The target is a PqqD family protein from Blautia, or possibly one domain of it. The binding site spans a strand, its flanking loops and nearby helices, and the binder is a nanobody.

Target sequence: MKIREGFVIREIGGEILGVATGGAAEDFHGMLVLNETAREIWNGLEAGKSEADILELIVERYDVEEETARKDMKHMIEKMKEAGILIP

Starting nanobody: QVQLVESGGGLVQAGGSLRLSCAASGSVTPDDEVGWYRQAPGKQRELVAAIISPRIKFYADSVKGRFTLSRDNAKNTVYLQMNSLKPEDTAVYYCNVKANRDYWGQGTQVTVSS

Residues are numbered sequentially along each chain, without an antibody scheme. The nanobody's CDR2 runs alongside target residues Met31 to Asn35, joined to them by backbone hydrogen bonds, and reaches the helix bearing Asp72, His75, Met76 and Lys79. Every structure and every verdict on binding here is computed, not measured. Each round mutates the incumbent, the best nanobody so far.

## Round 1: Position 58

Phe58, in CDR2, rests against the target's Phe28, His29, Gly30 and Leu32. What does Phe58→Met do?

The variant is a poorer predicted binder, and the starting design stays. The model cannot place it with confidence. Methionine is hydrophobic but flexible, and probably cannot replace a flat ring on this surface.

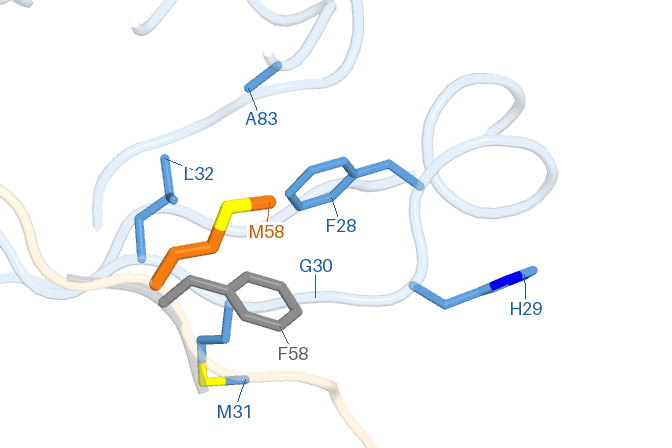
Phe58→Met near target Phe28, His29, Gly30 and Leu32, with the old side chain gray, the new one orange and the target's residues blue. In every panel, a dashed line is a polar contact in that particular model; a bond that most other predictions lack is treated as absent in the text.

## Round 2: Position 53

Ser53, also in CDR2, only grazes the target's His75, Met76 and Lys79. How does Ser53→Thr fare?

It is a predicted gain and becomes the incumbent. Thr53 packs against target His75 and Lys79. Threonine keeps the hydroxyl and adds a methyl group, which probably closes a small gap against the helix.

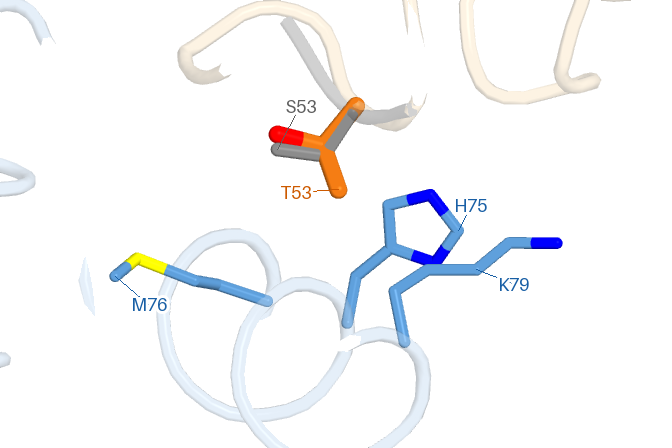
Ser53→Thr beside target His75, Met76 and Lys79.

## Round 3: Position 56

Ile56 of CDR2 contacts the target's Leu32 and Met76. What follows from Ile56→Ser?

The variant is far less likely to bind, by the model, and is dropped. No reliable pose emerges. A small polar side chain presumably leaves these two hydrophobic target residues poorly covered.

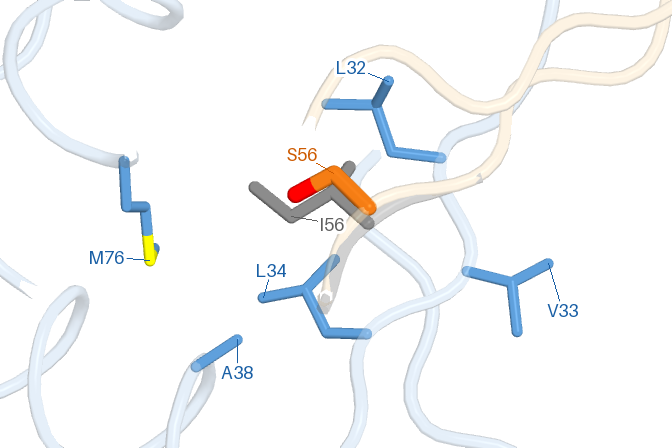
Ile56→Ser, overlaid on the earlier pose, near target Leu32, Leu34 and Met76.

## Round 4: Position 58

What happens when Phe58→Val puts a branched side chain where the ring meets target Phe28, His29, Gly30 and Leu32?

The result is a large predicted loss, so Phe58 remains. The docking is uncertain, but valine is likely too short to span the patch the ring covers.

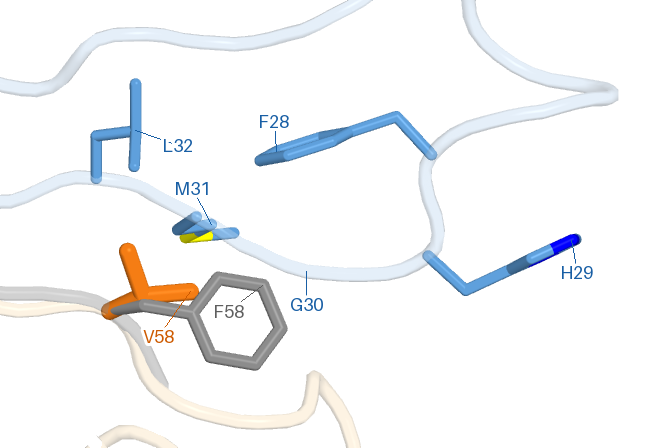
Phe58→Val, overlaid on the earlier pose, with target Phe28 through Leu32.

## Round 5: Position 58

How does Phe58→Glu, which swaps the ring for a carboxylate, suit the same target patch?

It is computed to be strongly unfavorable and is discarded. With no dependable complex to inspect, the likely explanation is that glutamate gives up the ring's packing and brings a charge to a largely nonpolar surface.

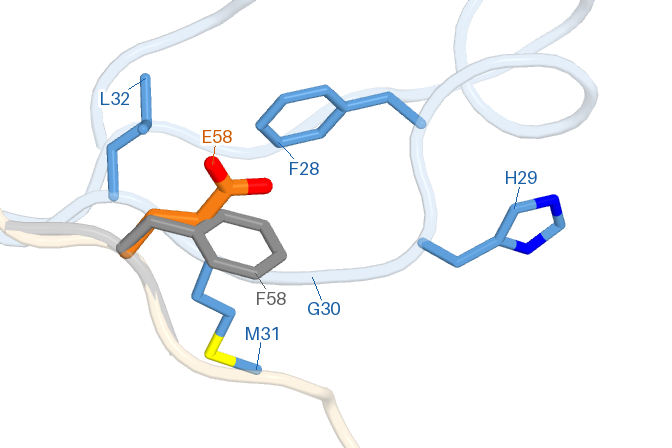
Phe58→Glu, overlaid on the earlier pose, facing target Phe28 through Leu32.

## Round 6: Position 56

What does Ile56→Pro do at the contact with target Leu32 and Met76?

The variant ranks far lower, and Ile56 stays. Its placement is unresolved. Proline lacks isoleucine's reach and also constrains the backbone, which may disturb the neighboring residues that pair with the target.

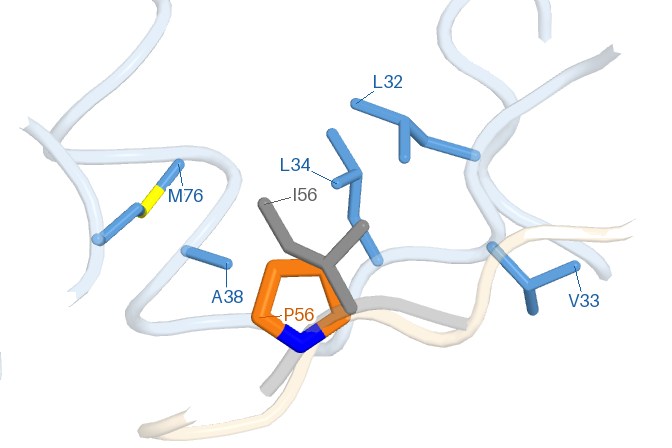
Ile56→Pro near target Leu32, Val33, Leu34 and Met76.

## Round 7: Position 56

Ile56→Val removes one carbon from the side chain touching target Leu32 and Met76. How does the model respond?

It finds a much poorer predicted binder, leaving the incumbent in place. Again there is no trustworthy pose. Since valine retains both hydrophobicity and branching, the position seems to need isoleucine's full length, which serine and proline also lack.

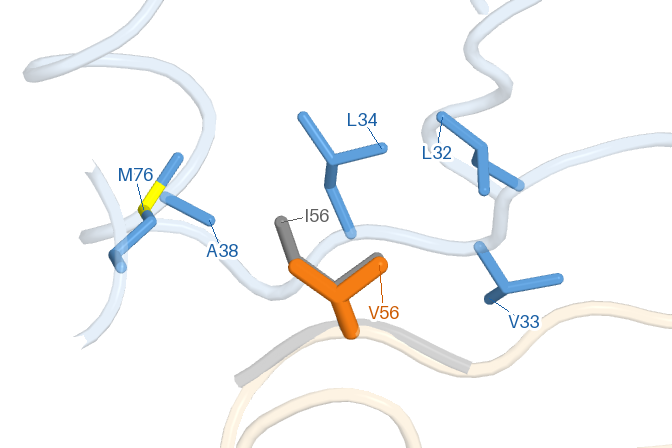
Ile56→Val, overlaid on the earlier pose, near target Leu32 and Met76.

## Round 8: Position 58

Phe58→Trp enlarges the aromatic group lying on target Phe28, His29, Gly30 and Leu32. What is the effect?

This is a large predicted loss and is not kept. The model settles on no clear arrangement. The fused rings may be too wide for the space, suggesting that shape matters as well as aromatic character.

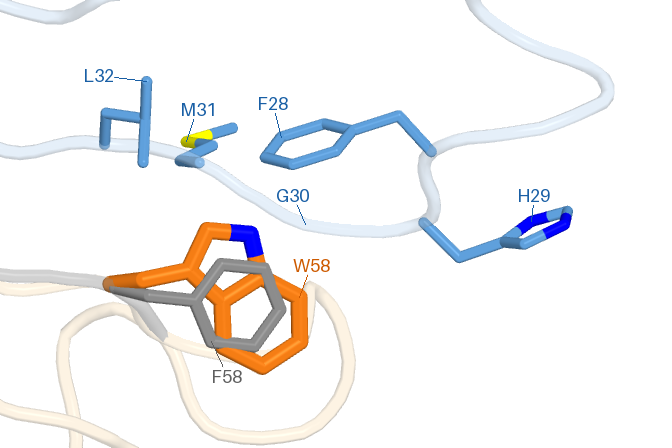
Phe58→Trp, overlaid on the earlier pose, with target Phe28 through Leu32.

## Round 9: Position 59

Tyr59 of CDR2 makes a backbone hydrogen bond with target Met31 and leans on Val33. What comes of Tyr59→Asp?

The variant is less likely to bind, by the model, so tyrosine stays. Asp59 preserves the backbone bond but loses the contact with target Val33. The ring's cover of that nonpolar side chain apparently adds something beyond the backbone pairing.

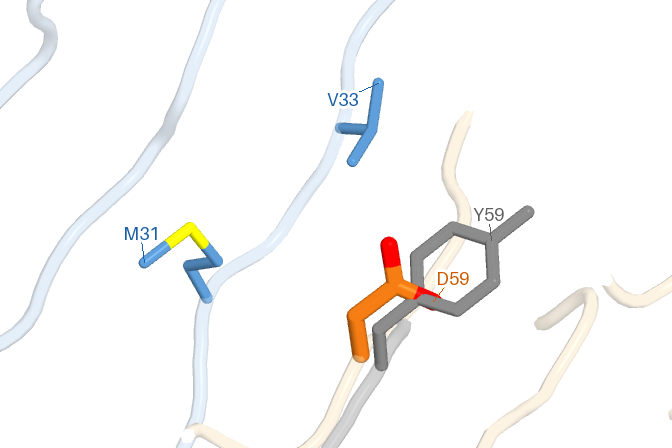
Tyr59→Asp beside target Met31 and Val33.

## Round 10: Position 54

Pro54, in CDR2, just brushes the target's His75. Where does Pro54→Thr rank?

It ranks about level with the incumbent and is not adopted. Thr54 lightly touches target Asn35 instead. Neither residue engages the target much, which probably explains the indifference.

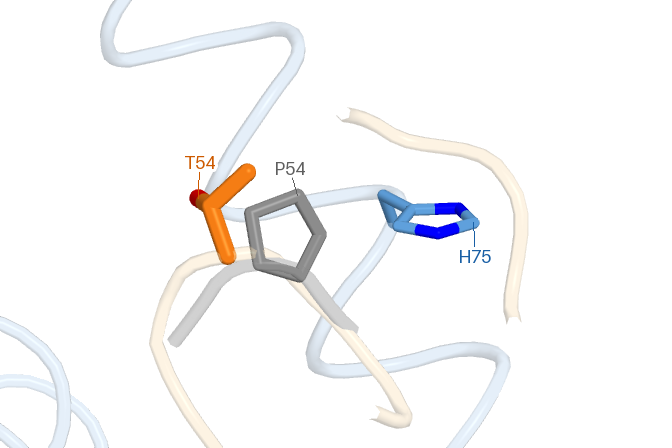
Pro54→Thr near target His75.

## Round 11: Position 58

Phe58→Met returns, now alongside Thr53, with the original ring still on target Phe28, His29, Gly30 and Leu32. How does it compare?

It is a far poorer predicted binder than the incumbent, which stands. The pose is once more uncertain. Thr53 evidently does not make up for the missing ring.

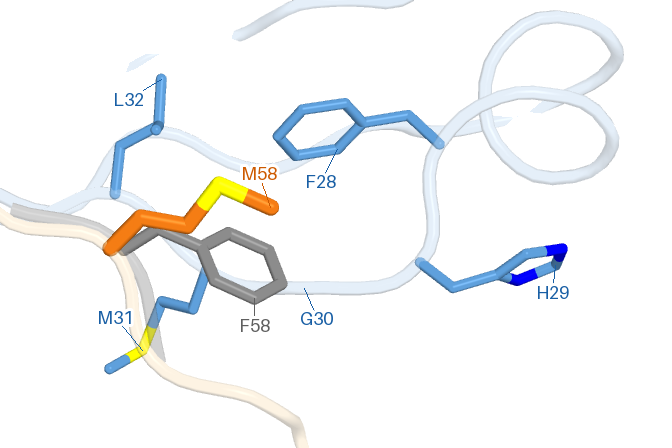
Phe58→Met with target Phe28 through Leu32.

## Round 12: Position 100

Asn100, in CDR3, has no consistent contact with the target. What does Asn100→Gly change?

The mutation is computed to be about neutral and is left behind. Gly100 makes no lasting contact either, so the position appears to lie outside the interface.

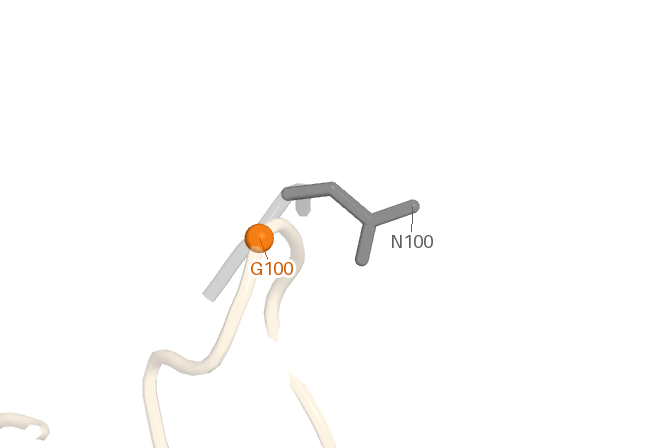
Asn100→Gly, with no target residue close enough to draw.

## Round 13: Position 55

Arg55 of CDR2 forms a salt bridge with target Asp72, packs against Asn35, Thr37 and Asp72, and shares a backbone hydrogen bond with Asn35. What is the result of Arg55→His?

The variant is far more likely to bind, by the model, and takes over as the incumbent, carrying Thr53 and His55. Histidine retains the backbone bond and the packing, while hydrogen bonds to target Asn35 and Asp72 replace the salt bridge. Its compact ring may link these polar partners with less loss of freedom than a long, flexible arginine. Charge complementarity alone would have been a poor guide here.

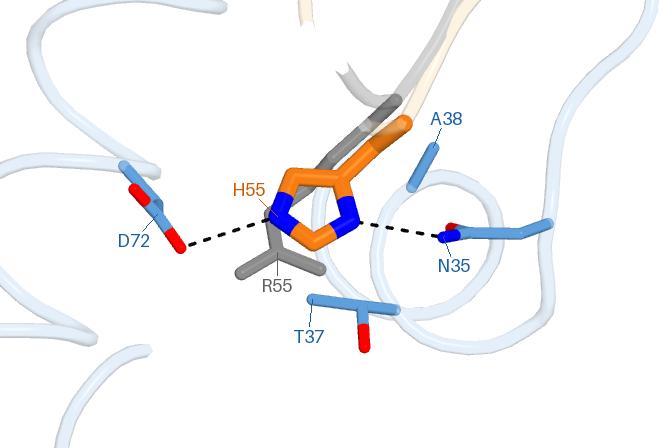
Arg55→His among target Asn35, Thr37, Ala38 and Asp72.

## Round 14: Position 100

With His55 in place, Asn100 still has no regular target partner. How does Asn100→Gly do in this background?

There is essentially no predicted change, and Asn100 remains. Glycine again forms no persistent contact, consistent with this position contributing little.

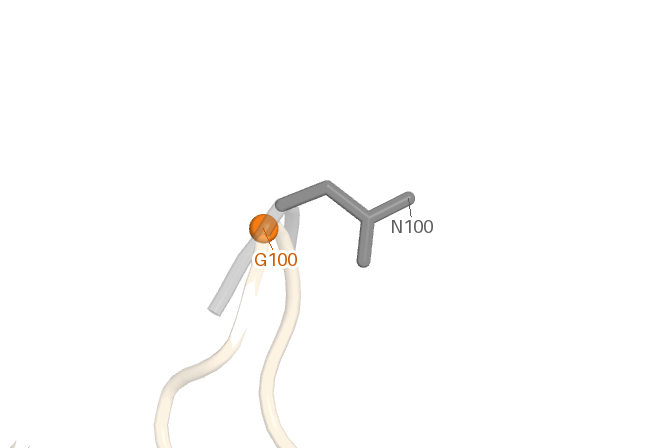
Asn100→Gly, with no target residue within drawing range.

## Round 15: Position 57

Lys57 of CDR2 meets target Val33 through a backbone hydrogen bond. What about Lys57→Ile?

The two rank about equally, so the incumbent keeps its lysine. Ile57 makes the same bond. Because the contact runs through the main chain, exchanging a charged side chain for a hydrophobic one probably matters little.

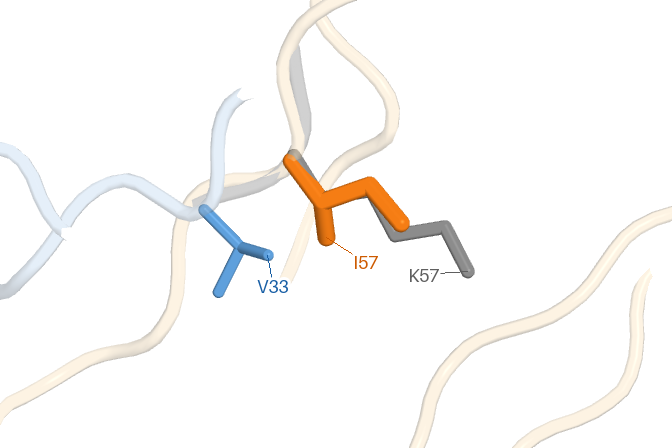
Lys57→Ile beside target Val33.

## Round 16: Position 58

In the current incumbent, Phe58 sits against target Phe28, Gly30 and Leu32. What does the added hydroxyl of Phe58→Tyr do?

The variant is a comparable predicted binder and is not carried forward. Tyr58 touches the same residues, although the nanobody's Asp61 loses its hydrogen bond to the backbone of target Gly30. Tyrosine alone among the replacements keeps phenylalanine's ring shape, which is probably what this patch selects.

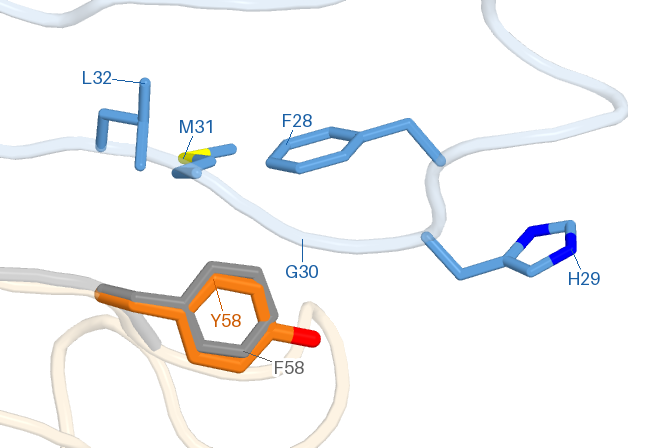
Phe58→Tyr with target Phe28 through Leu32.

## Round 17: Position 33

Glu33, in CDR1, forms a salt bridge with the target's Lys79. How does Glu33→Tyr turn out?

It is computed to be strongly unfavorable, and Glu33 stays. Tyr33 finds no stable partner. Elsewhere, the nanobody's Ile52 loses target Lys79, Thr53 loses His75, and Asp61 loses its bond to Gly30. New contacts of His55 with target Met76 and Ile56 with target Ala38 do not compensate. The salt bridge may hold Lys79 and the nanobody in position for the surrounding packing, though tyrosine's bulk could also cause the shift.

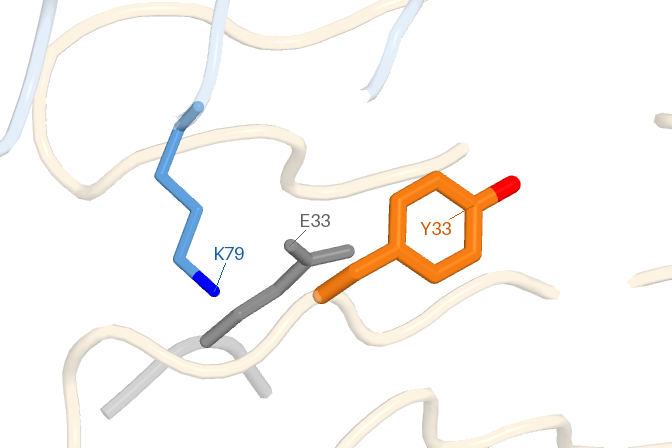
Glu33→Tyr near target Lys79.

## What the target favors

The best design overall carries Ser53→Thr/Arg55→His. It is a far better predicted binder than the start, with a confidently modelled interface.

Final nanobody: QVQLVESGGGLVQAGGSLRLSCAASGSVTPDDEVGWYRQAPGKQRELVAAIITPHIKFYADSVKGRFTLSRDNAKNTVYLQMNSLKPEDTAVYYCNVKANRDYWGQGTQVTVSS

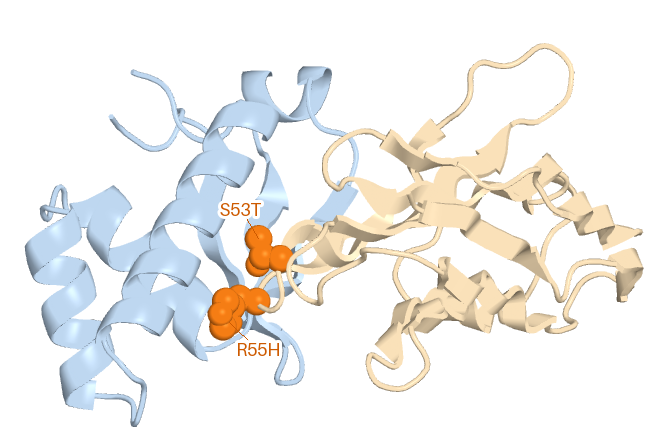
The final complex, with the target pale blue, the nanobody pale orange and the side chains that differ from the start as orange spheres.

The predictions favor a CDR2 whose residues 55, 57 and 59 pair through their backbones with target Asn35, Val33 and Met31. Along that stretch, they favor isoleucine at 56 against target Leu32 and Met76, phenylalanine or tyrosine at 58 against Phe28, Gly30 and Leu32, and tyrosine at 59 over Val33.

On the helical side, they prefer histidine at 55 for hydrogen bonding to target Asn35 and Asp72, threonine at 53 against His75 and Lys79, and glutamate at 33 opposite Lys79. The nanobody's Asp31, Ile52, Asp61 and Lys64 also contact the target, but their importance is untested. Positions 54, 57 and 100 tolerate the substitutions tried.

The model disfavors shortening the side chain at 56, replacing the ring at 58 with a nonaromatic or fused-ring group, putting aspartate at 59, and trading the acid at 33 for tyrosine.